# Varying an antibody against an Actinomycetes plasmid stabilization protein

The surface this antibody Fv covered on its target, a plasmid stabilization protein from Actinomycetes, ran from a helix with exposed hydrophobic side chains, across a group of arginines, to the neighbouring strands. All structures and binding outcomes here were computed, and none was measured.

Target sequence: MTYTVRVTSAARRQIRKLPRDGQERVLAVLSLLADEPRPPASKKLTGRSAWRVRTGNWRVIYEIHDDELLIMVIAAGNRRDVYRG

Starting antibody: VH: EVQLVQSGAEVKKPGESLKISCKGSGYSFIFHSIGWVRQMPGKGLEWMGIINPRNSNTRYSPSFQGQVTISADKSITTAYLQWSSLKASDTAMYYCARSHQLFIPNFPHWGQGTLVTVSS VL: DIVMTQTPLSSPVTLGQPASISCRSSQSSPYSNKNMLVYWLQQRPGQPPRLLIYENSNRASGVPDRFSGSGAGTDFTLKISRVEAEDVGVYYCMQGLYDPLTFGGGTKVEIK

The two are predicted to dock like this:
Amino acid sequence: MTYTVRVTSAARRQIRKLPRDGQERVLAVLSLLADEPRPPASKKLTGRSAWRVRTGNWRVIYEIHDDELLIMVIAAGNRRDVYRG
Amino acid sequence: EVQLVQSGAEVKKPGESLKISCKGSGYSFIFHSIGWVRQMPGKGLEWMGIINPRNSNTRYSPSFQGQVTISADKSITTAYLQWSSLKASDTAMYYCARSHQLFIPNFPHWGQGTLVTVSS
Amino acid sequence: DIVMTQTPLSSPVTLGQPASISCRSSQSSPYSNKNMLVYWLQQRPGQPPRLLIYENSNRASGVPDRFSGSGAGTDFTLKISRVEAEDVGVYYCMQGLYDPLTFGGGTKVEIK
Repeated sequence: MTYTVRVTSAARRQIRKLPRDGQERVLAVLSLLADEPRPPASKKLTGRSAWRVRTGNWRVIYEIHDDELLIMVIAAGNRRDVYRG
Repeated sequence: EVQLVQSGAEVKKPGESLKISCKGSGYSFIFHSIGWVRQMPGKGLEWMGIINPRNSNTRYSPSFQGQVTISADKSITTAYLQWSSLKASDTAMYYCARSHQLFIPNFPHWGQGTLVTVSS
Repeated sequence: DIVMTQTPLSSPVTLGQPASISCRSSQSSPYSNKNMLVYWLQQRPGQPPRLLIYENSNRASGVPDRFSGSGAGTDFTLKISRVEAEDVGVYYCMQGLYDPLTFGGGTKVEIK
């Protein structure tokens, strides 16, 4: 089952701030989430209805809406920065 | 300047194959989705499908799944829409459109359209 | 599929007067603000579609400020504050949250 992946305005701005290789890695992992919303590199965040996936030094925070087959990417960035928002 | 230039008008018979093209220029091809939109004569707009040219992942609207093939060749920055066997009901104007960014569905750039006429 | 319902189907307007086009989606967003993501396009006679408004209320580049988008939840509106002759055409809303992307049926704006 393939999910729709969408990026919030805040996450879009965060992705644009990344160096070129970071943007490419983040966009690549978003493509994989469409087919596998809960990959081995992901973890459900304690106390939130959100998930984290890692790619290199980068982290992506996203929500999974199974009934709608929708993934909302809400944050992306460096390990330390992505948890602040 | 971002440009999307589509191949010229086509006149075909039912049962024939067809591949029309949308050549992008002025931007980095793999960072933007290309979608195809059908407009039948006198009718509104319909999304047919959208391709991510980085990895060729394609998402079709259900009524077009299995009816057309959307593809891209990133080496020449070109997207394609293809029929293996045209029907008279495929007579329409076809537009390509480029997204602002992958996974962001605003489409600020549109091709000029390709008119496809299918008749006996 | 998400159904986008546009009203009116036709909007004859006197030059210089306002026009208002409504769009309702069959679902809202599950994301925290519950607003659908709506886009407005203009198609002048004989031309390809042109993006006017993205993400509910943001004007695309080169779009005059007489065009504005507003709304929340499932109900969205495109307004033209003073209609000009060049505004003749068909206007479409589109939702951009769920696959497949879906258009409204269109609203024809014409000068009476």

Antibody residues carry H: or L: for the heavy or light chain and are numbered sequentially along each; target residues have no prefix. At the start, H:F31, H:L102 and H:F103 gathered around L27, while L:E55 paired with R12 and L:D99 with R6. Each round altered the incumbent, the best design so far, and was judged against it.

## Round 1: L:G96D

With L:G96D, the antibody was predicted to bind worse, and the change was dropped. This CDR-L3 glycine had hydrogen-bonded to R6 through its backbone. The variant could not be placed reliably on the target, so no new contacts explained the loss.

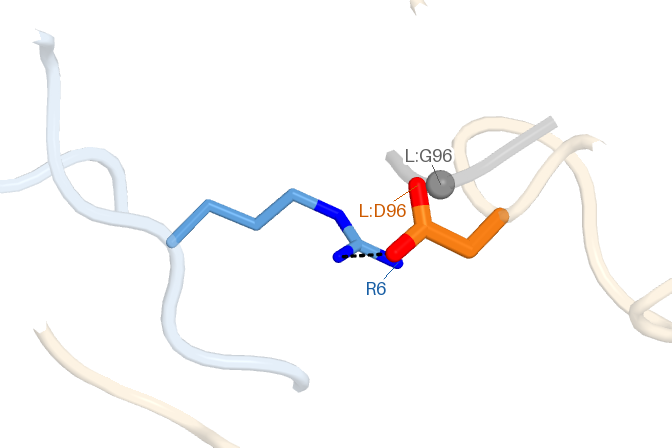
L:G96D beside R6, with the old residue gray, the new one orange and the target blue. The close-ups each come from a single predicted structure, whose polar contacts are dashed; the text counts only contacts that most of the models share.

## Round 2: H:S28Q + H:R59W + L:L97D

The combination H:S28Q + H:R59W + L:L97D lowered predicted affinity and was set aside. H:S28 had made no stable contact, but H:R59 had hydrogen-bonded to T4 and the Y3 backbone, and L:L97 had touched L70 and bonded to R6 through its backbone. The new binding geometry was uncertain, and no single change could be blamed.

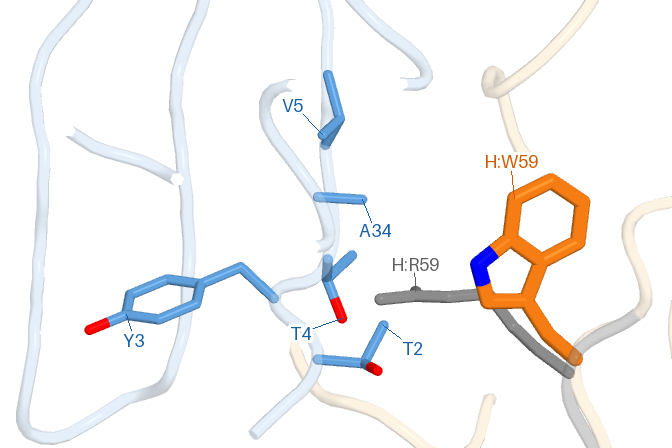
H:R59W, laid onto the earlier design's pose, near T2, Y3, T4, V5 and A34.

## Round 3: H:Q101N

H:Q101N made the antibody less likely to bind, by the model. The CDR-H3 glutamine had only grazed R12, I15, R16 and L27, and the asparagine variant gave no dependable structure to interpret. The starting design remained the incumbent.

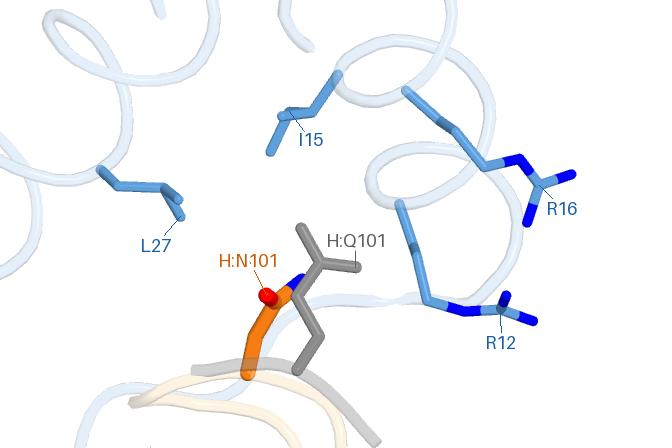
H:Q101N with R12, I15, R16 and L27.

## Round 4: H:R54L + L:G96D + L:Y98K

Predicted affinity was far higher with H:R54L + L:G96D + L:Y98K, which became the incumbent. In CDR-H2, H:L54 rested against A28, a small hydrophobic residue that the arginine had only brushed. L:D96 formed a salt bridge with R12, while L:K98 gave up the tyrosine's contact with E68 and scarcely reached R6.

The antibody also shifted. H:Q101 gained a hydrogen bond to Q23 and packing against L27, H:F103 left L27, and H:R59 lost its hydrogen bonds and approached the similarly charged R6. The new hydrophobic contact and charge pair plausibly helped, but neither was isolated. Since L:G96D alone had fared worse, any benefit from it apparently depended on its companions.

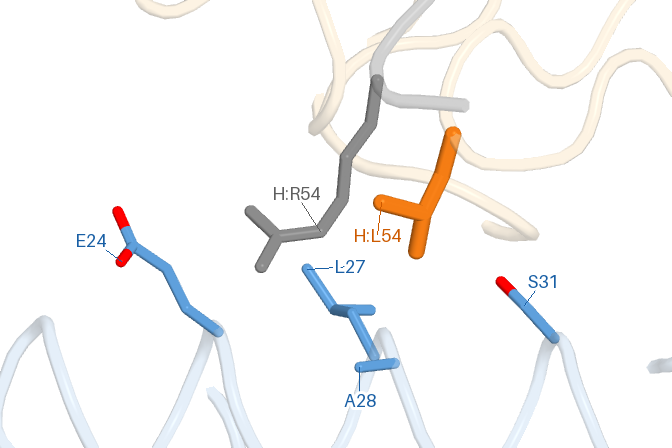
H:R54L with E24, L27, A28 and S31.

## Round 5: H:F103W + H:I104W + L:L97Y

The variant H:F103W + H:I104W + L:L97Y was predicted to bind far more weakly and was discarded. H:W103 kept L30 and S31 but lost V5, H:W104 touched V7 as well as R12, and L:Y97 stayed marginal to R6. In CDR-L1, L:N33 lost its hydrogen bond to E63 and L:K34 left M72. Three larger side chains together may have been more than the interface could accommodate.

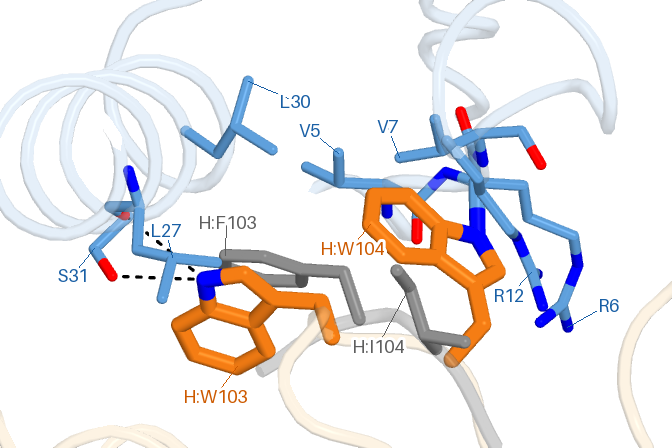
H:F103W + H:I104W among V5, R6, V7, R12, L27, L30 and S31.

## Round 6: H:I104A

H:I104A left predicted affinity about the same, so the isoleucine stayed. Alanine still lay against R12, suggesting that this contact needed little bulk. Nearby, H:F103 picked up V7 and L27 while H:Q101 lost Q23 and L27, perhaps an even trade.

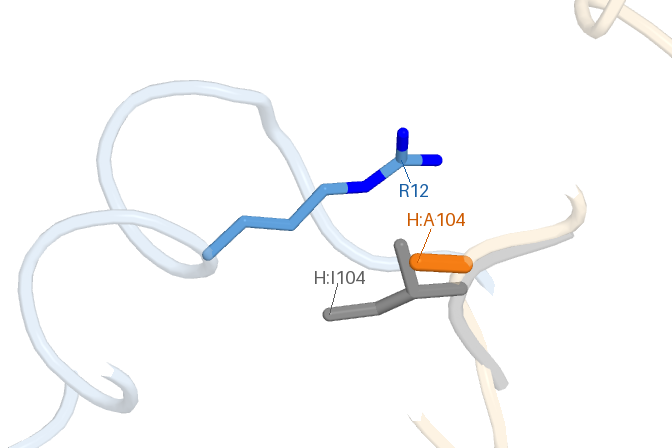
H:I104A next to R12.

## Round 7: H:Q101N

Applied to the round 4 design, H:Q101N was predicted to bind better and was carried forward. Asparagine, one carbon shorter, lost the hydrogen bond to Q23 but kept L27, and H:F103 returned to L27 too. The shorter amide may have fitted the shifted interface more comfortably. Its opposite outcome in round 3 showed how much a change can depend on the surrounding design.

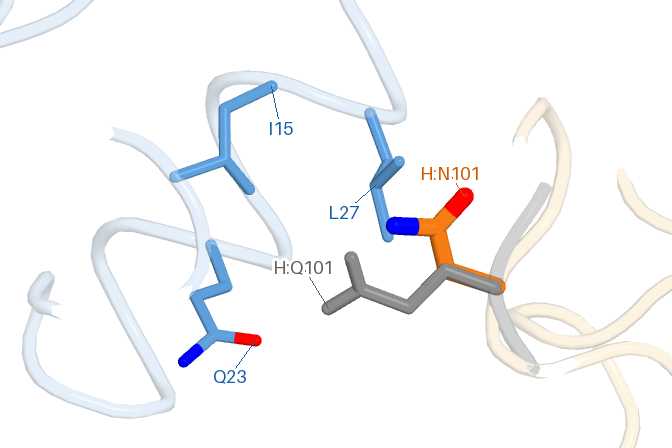
H:Q101N with I15, Q23 and L27.

## Round 8: H:N101Q + H:I104V + L:K98R

Predicted affinity fell with H:N101Q + H:I104V + L:K98R, and the incumbent stood. H:Q101 regained its bond to Q23, H:V104 still met R12, and L:R98 formed a salt bridge with E68 that the lysine had lacked. These added polar contacts did not explain the decline. Undoing round 7 was a plausible cause, though the other changes could have contributed.

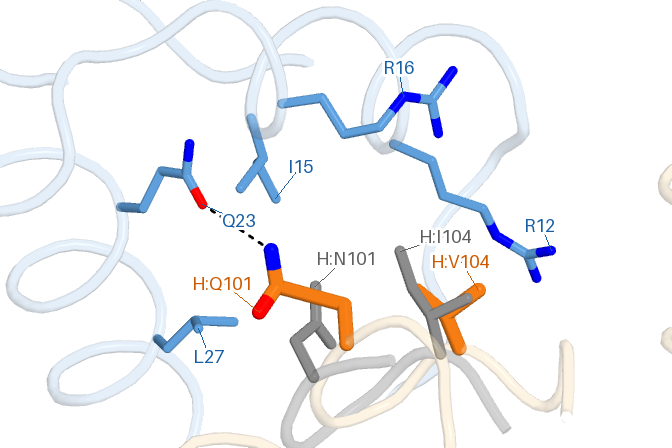
H:N101Q + H:I104V with R12, I15, R16, Q23 and L27.

## Round 9: L:K34G

L:K34G was about as likely to bind as the incumbent, by the model, and was not kept. The CDR-L1 lysine had leaned on M72 while holding its positive charge near R12. Glycine did neither, so relief from repulsion may have offset lost packing. Elsewhere, L:L37 reached S9, the L:L97 backbone bonded to R6, and L:Y31 stopped packing against E68.

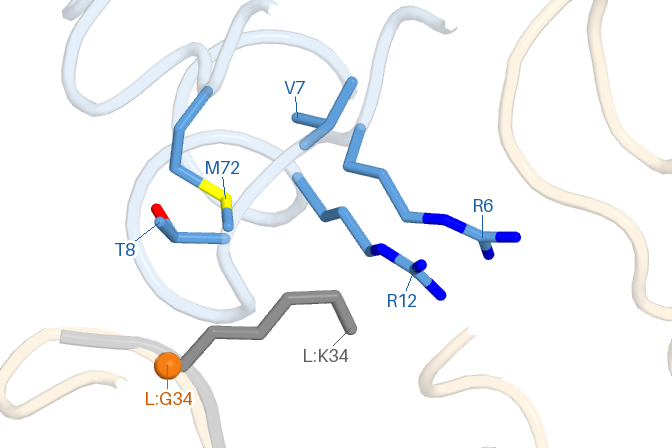
L:K34G with R6, V7, T8, R12 and M72.

## Round 10: H:N57P

H:N57P gave far lower predicted affinity and was rejected. The CDR-H2 asparagine had touched T2 and hydrogen-bonded to D35, whereas proline made no lasting contact. Proline cannot donate a hydrogen bond and restricts the backbone, so it may also have distorted the loop.

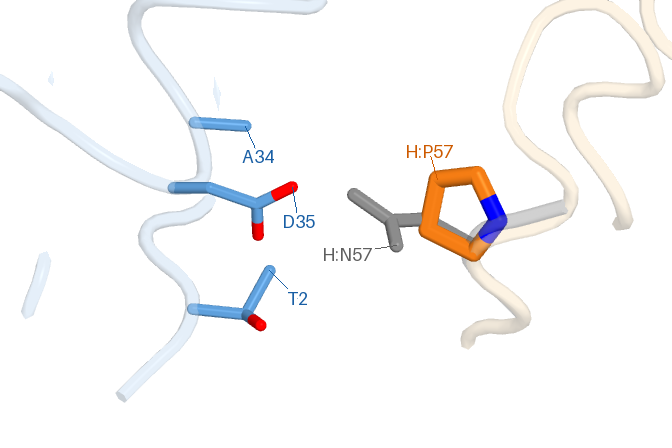
H:N57P near T2, A34 and D35.

## Round 11: H:F31L

The antibody carrying H:F31L was predicted to bind more weakly, so phenylalanine was retained. Its ring in CDR-H1 had spanned E24 and L27, but leucine reached only E24. Hydrophobic character alone seemed insufficient without the reach to cover L27.

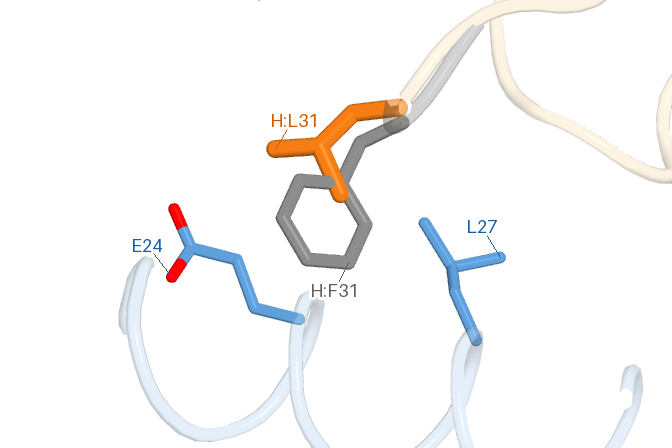
H:F31L beside E24 and L27.

## Round 12: H:N101G

By the model, H:N101G was far less likely to bind, and the incumbent held. Glycine lost the asparagine's packing against L27 and may have loosened CDR-H3; new packing between L:E55 and R12 did not compensate. Shortening this side chain had helped in round 7, but removing it apparently went too far.

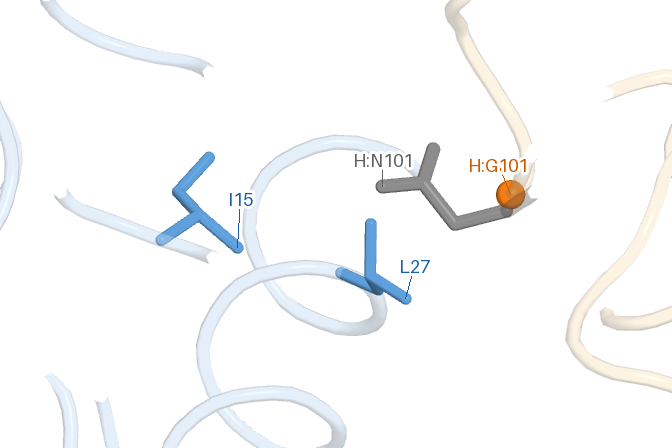
H:N101G with I15 and L27.

## Round 13: H:F31H + H:R59T + L:K98Y

Together, H:F31H + H:R59T + L:K98Y were predicted to bind far worse, and none was adopted. H:H31 lost L27, as leucine had. H:T59 removed the positive charge near R6 but also the contact with T4, and L:Y98, like the lysine, only skimmed R6. L:Y31 lost E68 and L70 while gaining T8. With losses on both chains, the cost could not be assigned to one change.

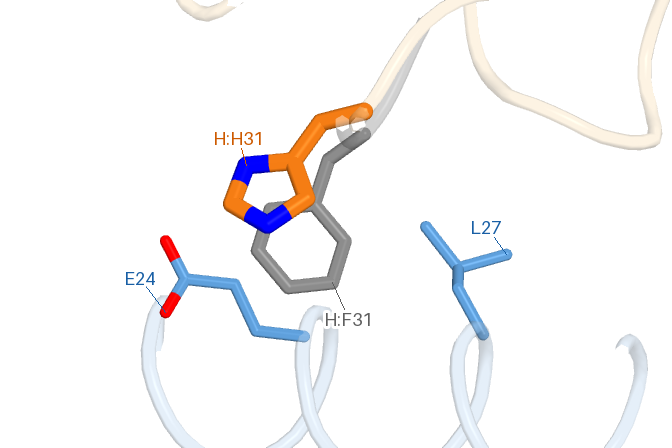
H:F31H beside E24 and L27.

## Round 14: L:D99W

L:D99W lowered predicted affinity and was left behind. The CDR-L3 aspartate had formed a salt bridge with R6, while tryptophan found no consistent partner. A new backbone hydrogen bond from L:D96 to R6 seemed a poor substitute for the charge pair.

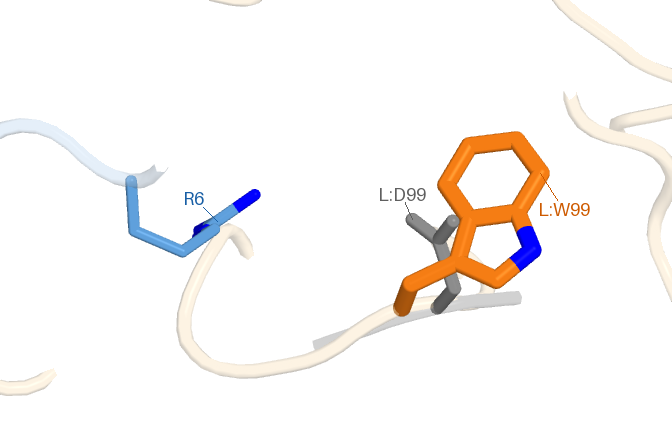
L:D99W near R6.

## Round 15: H:H100E

With H:H100E, the antibody was predicted to bind more tightly and became the incumbent. The CDR-H3 histidine had hardly touched R16, whereas glutamate formed a salt bridge with it. Giving that arginine an oppositely charged partner was the likely source of the gain.

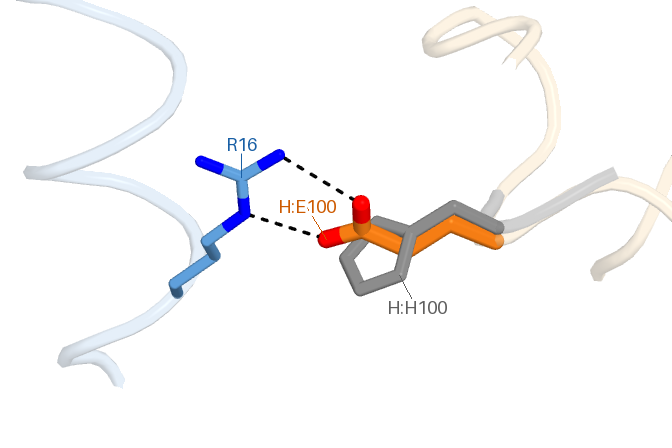
H:H100E near R16.

## The final design

The best design overall carried H:R54L + H:H100E + H:Q101N + L:G96D + L:Y98K. It was predicted to bind far better than the start, and its interface was modelled with confidence.

Final antibody: VH: EVQLVQSGAEVKKPGESLKISCKGSGYSFIFHSIGWVRQMPGKGLEWMGIINPLNSNTRYSPSFQGQVTISADKSITTAYLQWSSLKASDTAMYYCARSENLFIPNFPHWGQGTLVTVSS VL: DIVMTQTPLSSPVTLGQPASISCRSSQSSPYSNKNMLVYWLQQRPGQPPRLLIYENSNRASGVPDRFSGSGAGTDFTLKISRVEAEDVGVYYCMQDLKDPLTFGGGTKVEIK

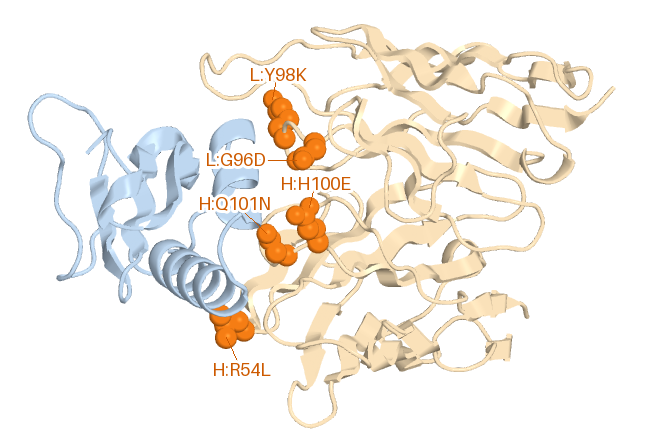
The final complex, with the target pale blue, the antibody pale orange and side chains that differ from the start as orange spheres.

## What this target wants from a binder

Along the helix, the predictions favored close coverage of L27 by phenylalanines at H:31 and H:103, leucine at H:102 and, in the shifted interface, asparagine at H:101. The preferred design also set hydrophobic H:L54 against A28 and a hydrogen-bond donor, H:N57, against D35. Opposite the arginines, the predictions favored acids: L:D99 for R6, H:E100 for R16 and, alongside its round 4 companions, L:D96 for R12, with L:E55 bridging R12 and R16.

H:104 and L:34 each tolerated a smaller residue. The changes to avoid, by the model, were losing the reach to L27 at H:31, glycine at H:101, proline at H:57, trading the acid at L:99 for tryptophan, and enlarging H:103, H:104 and L:97 together.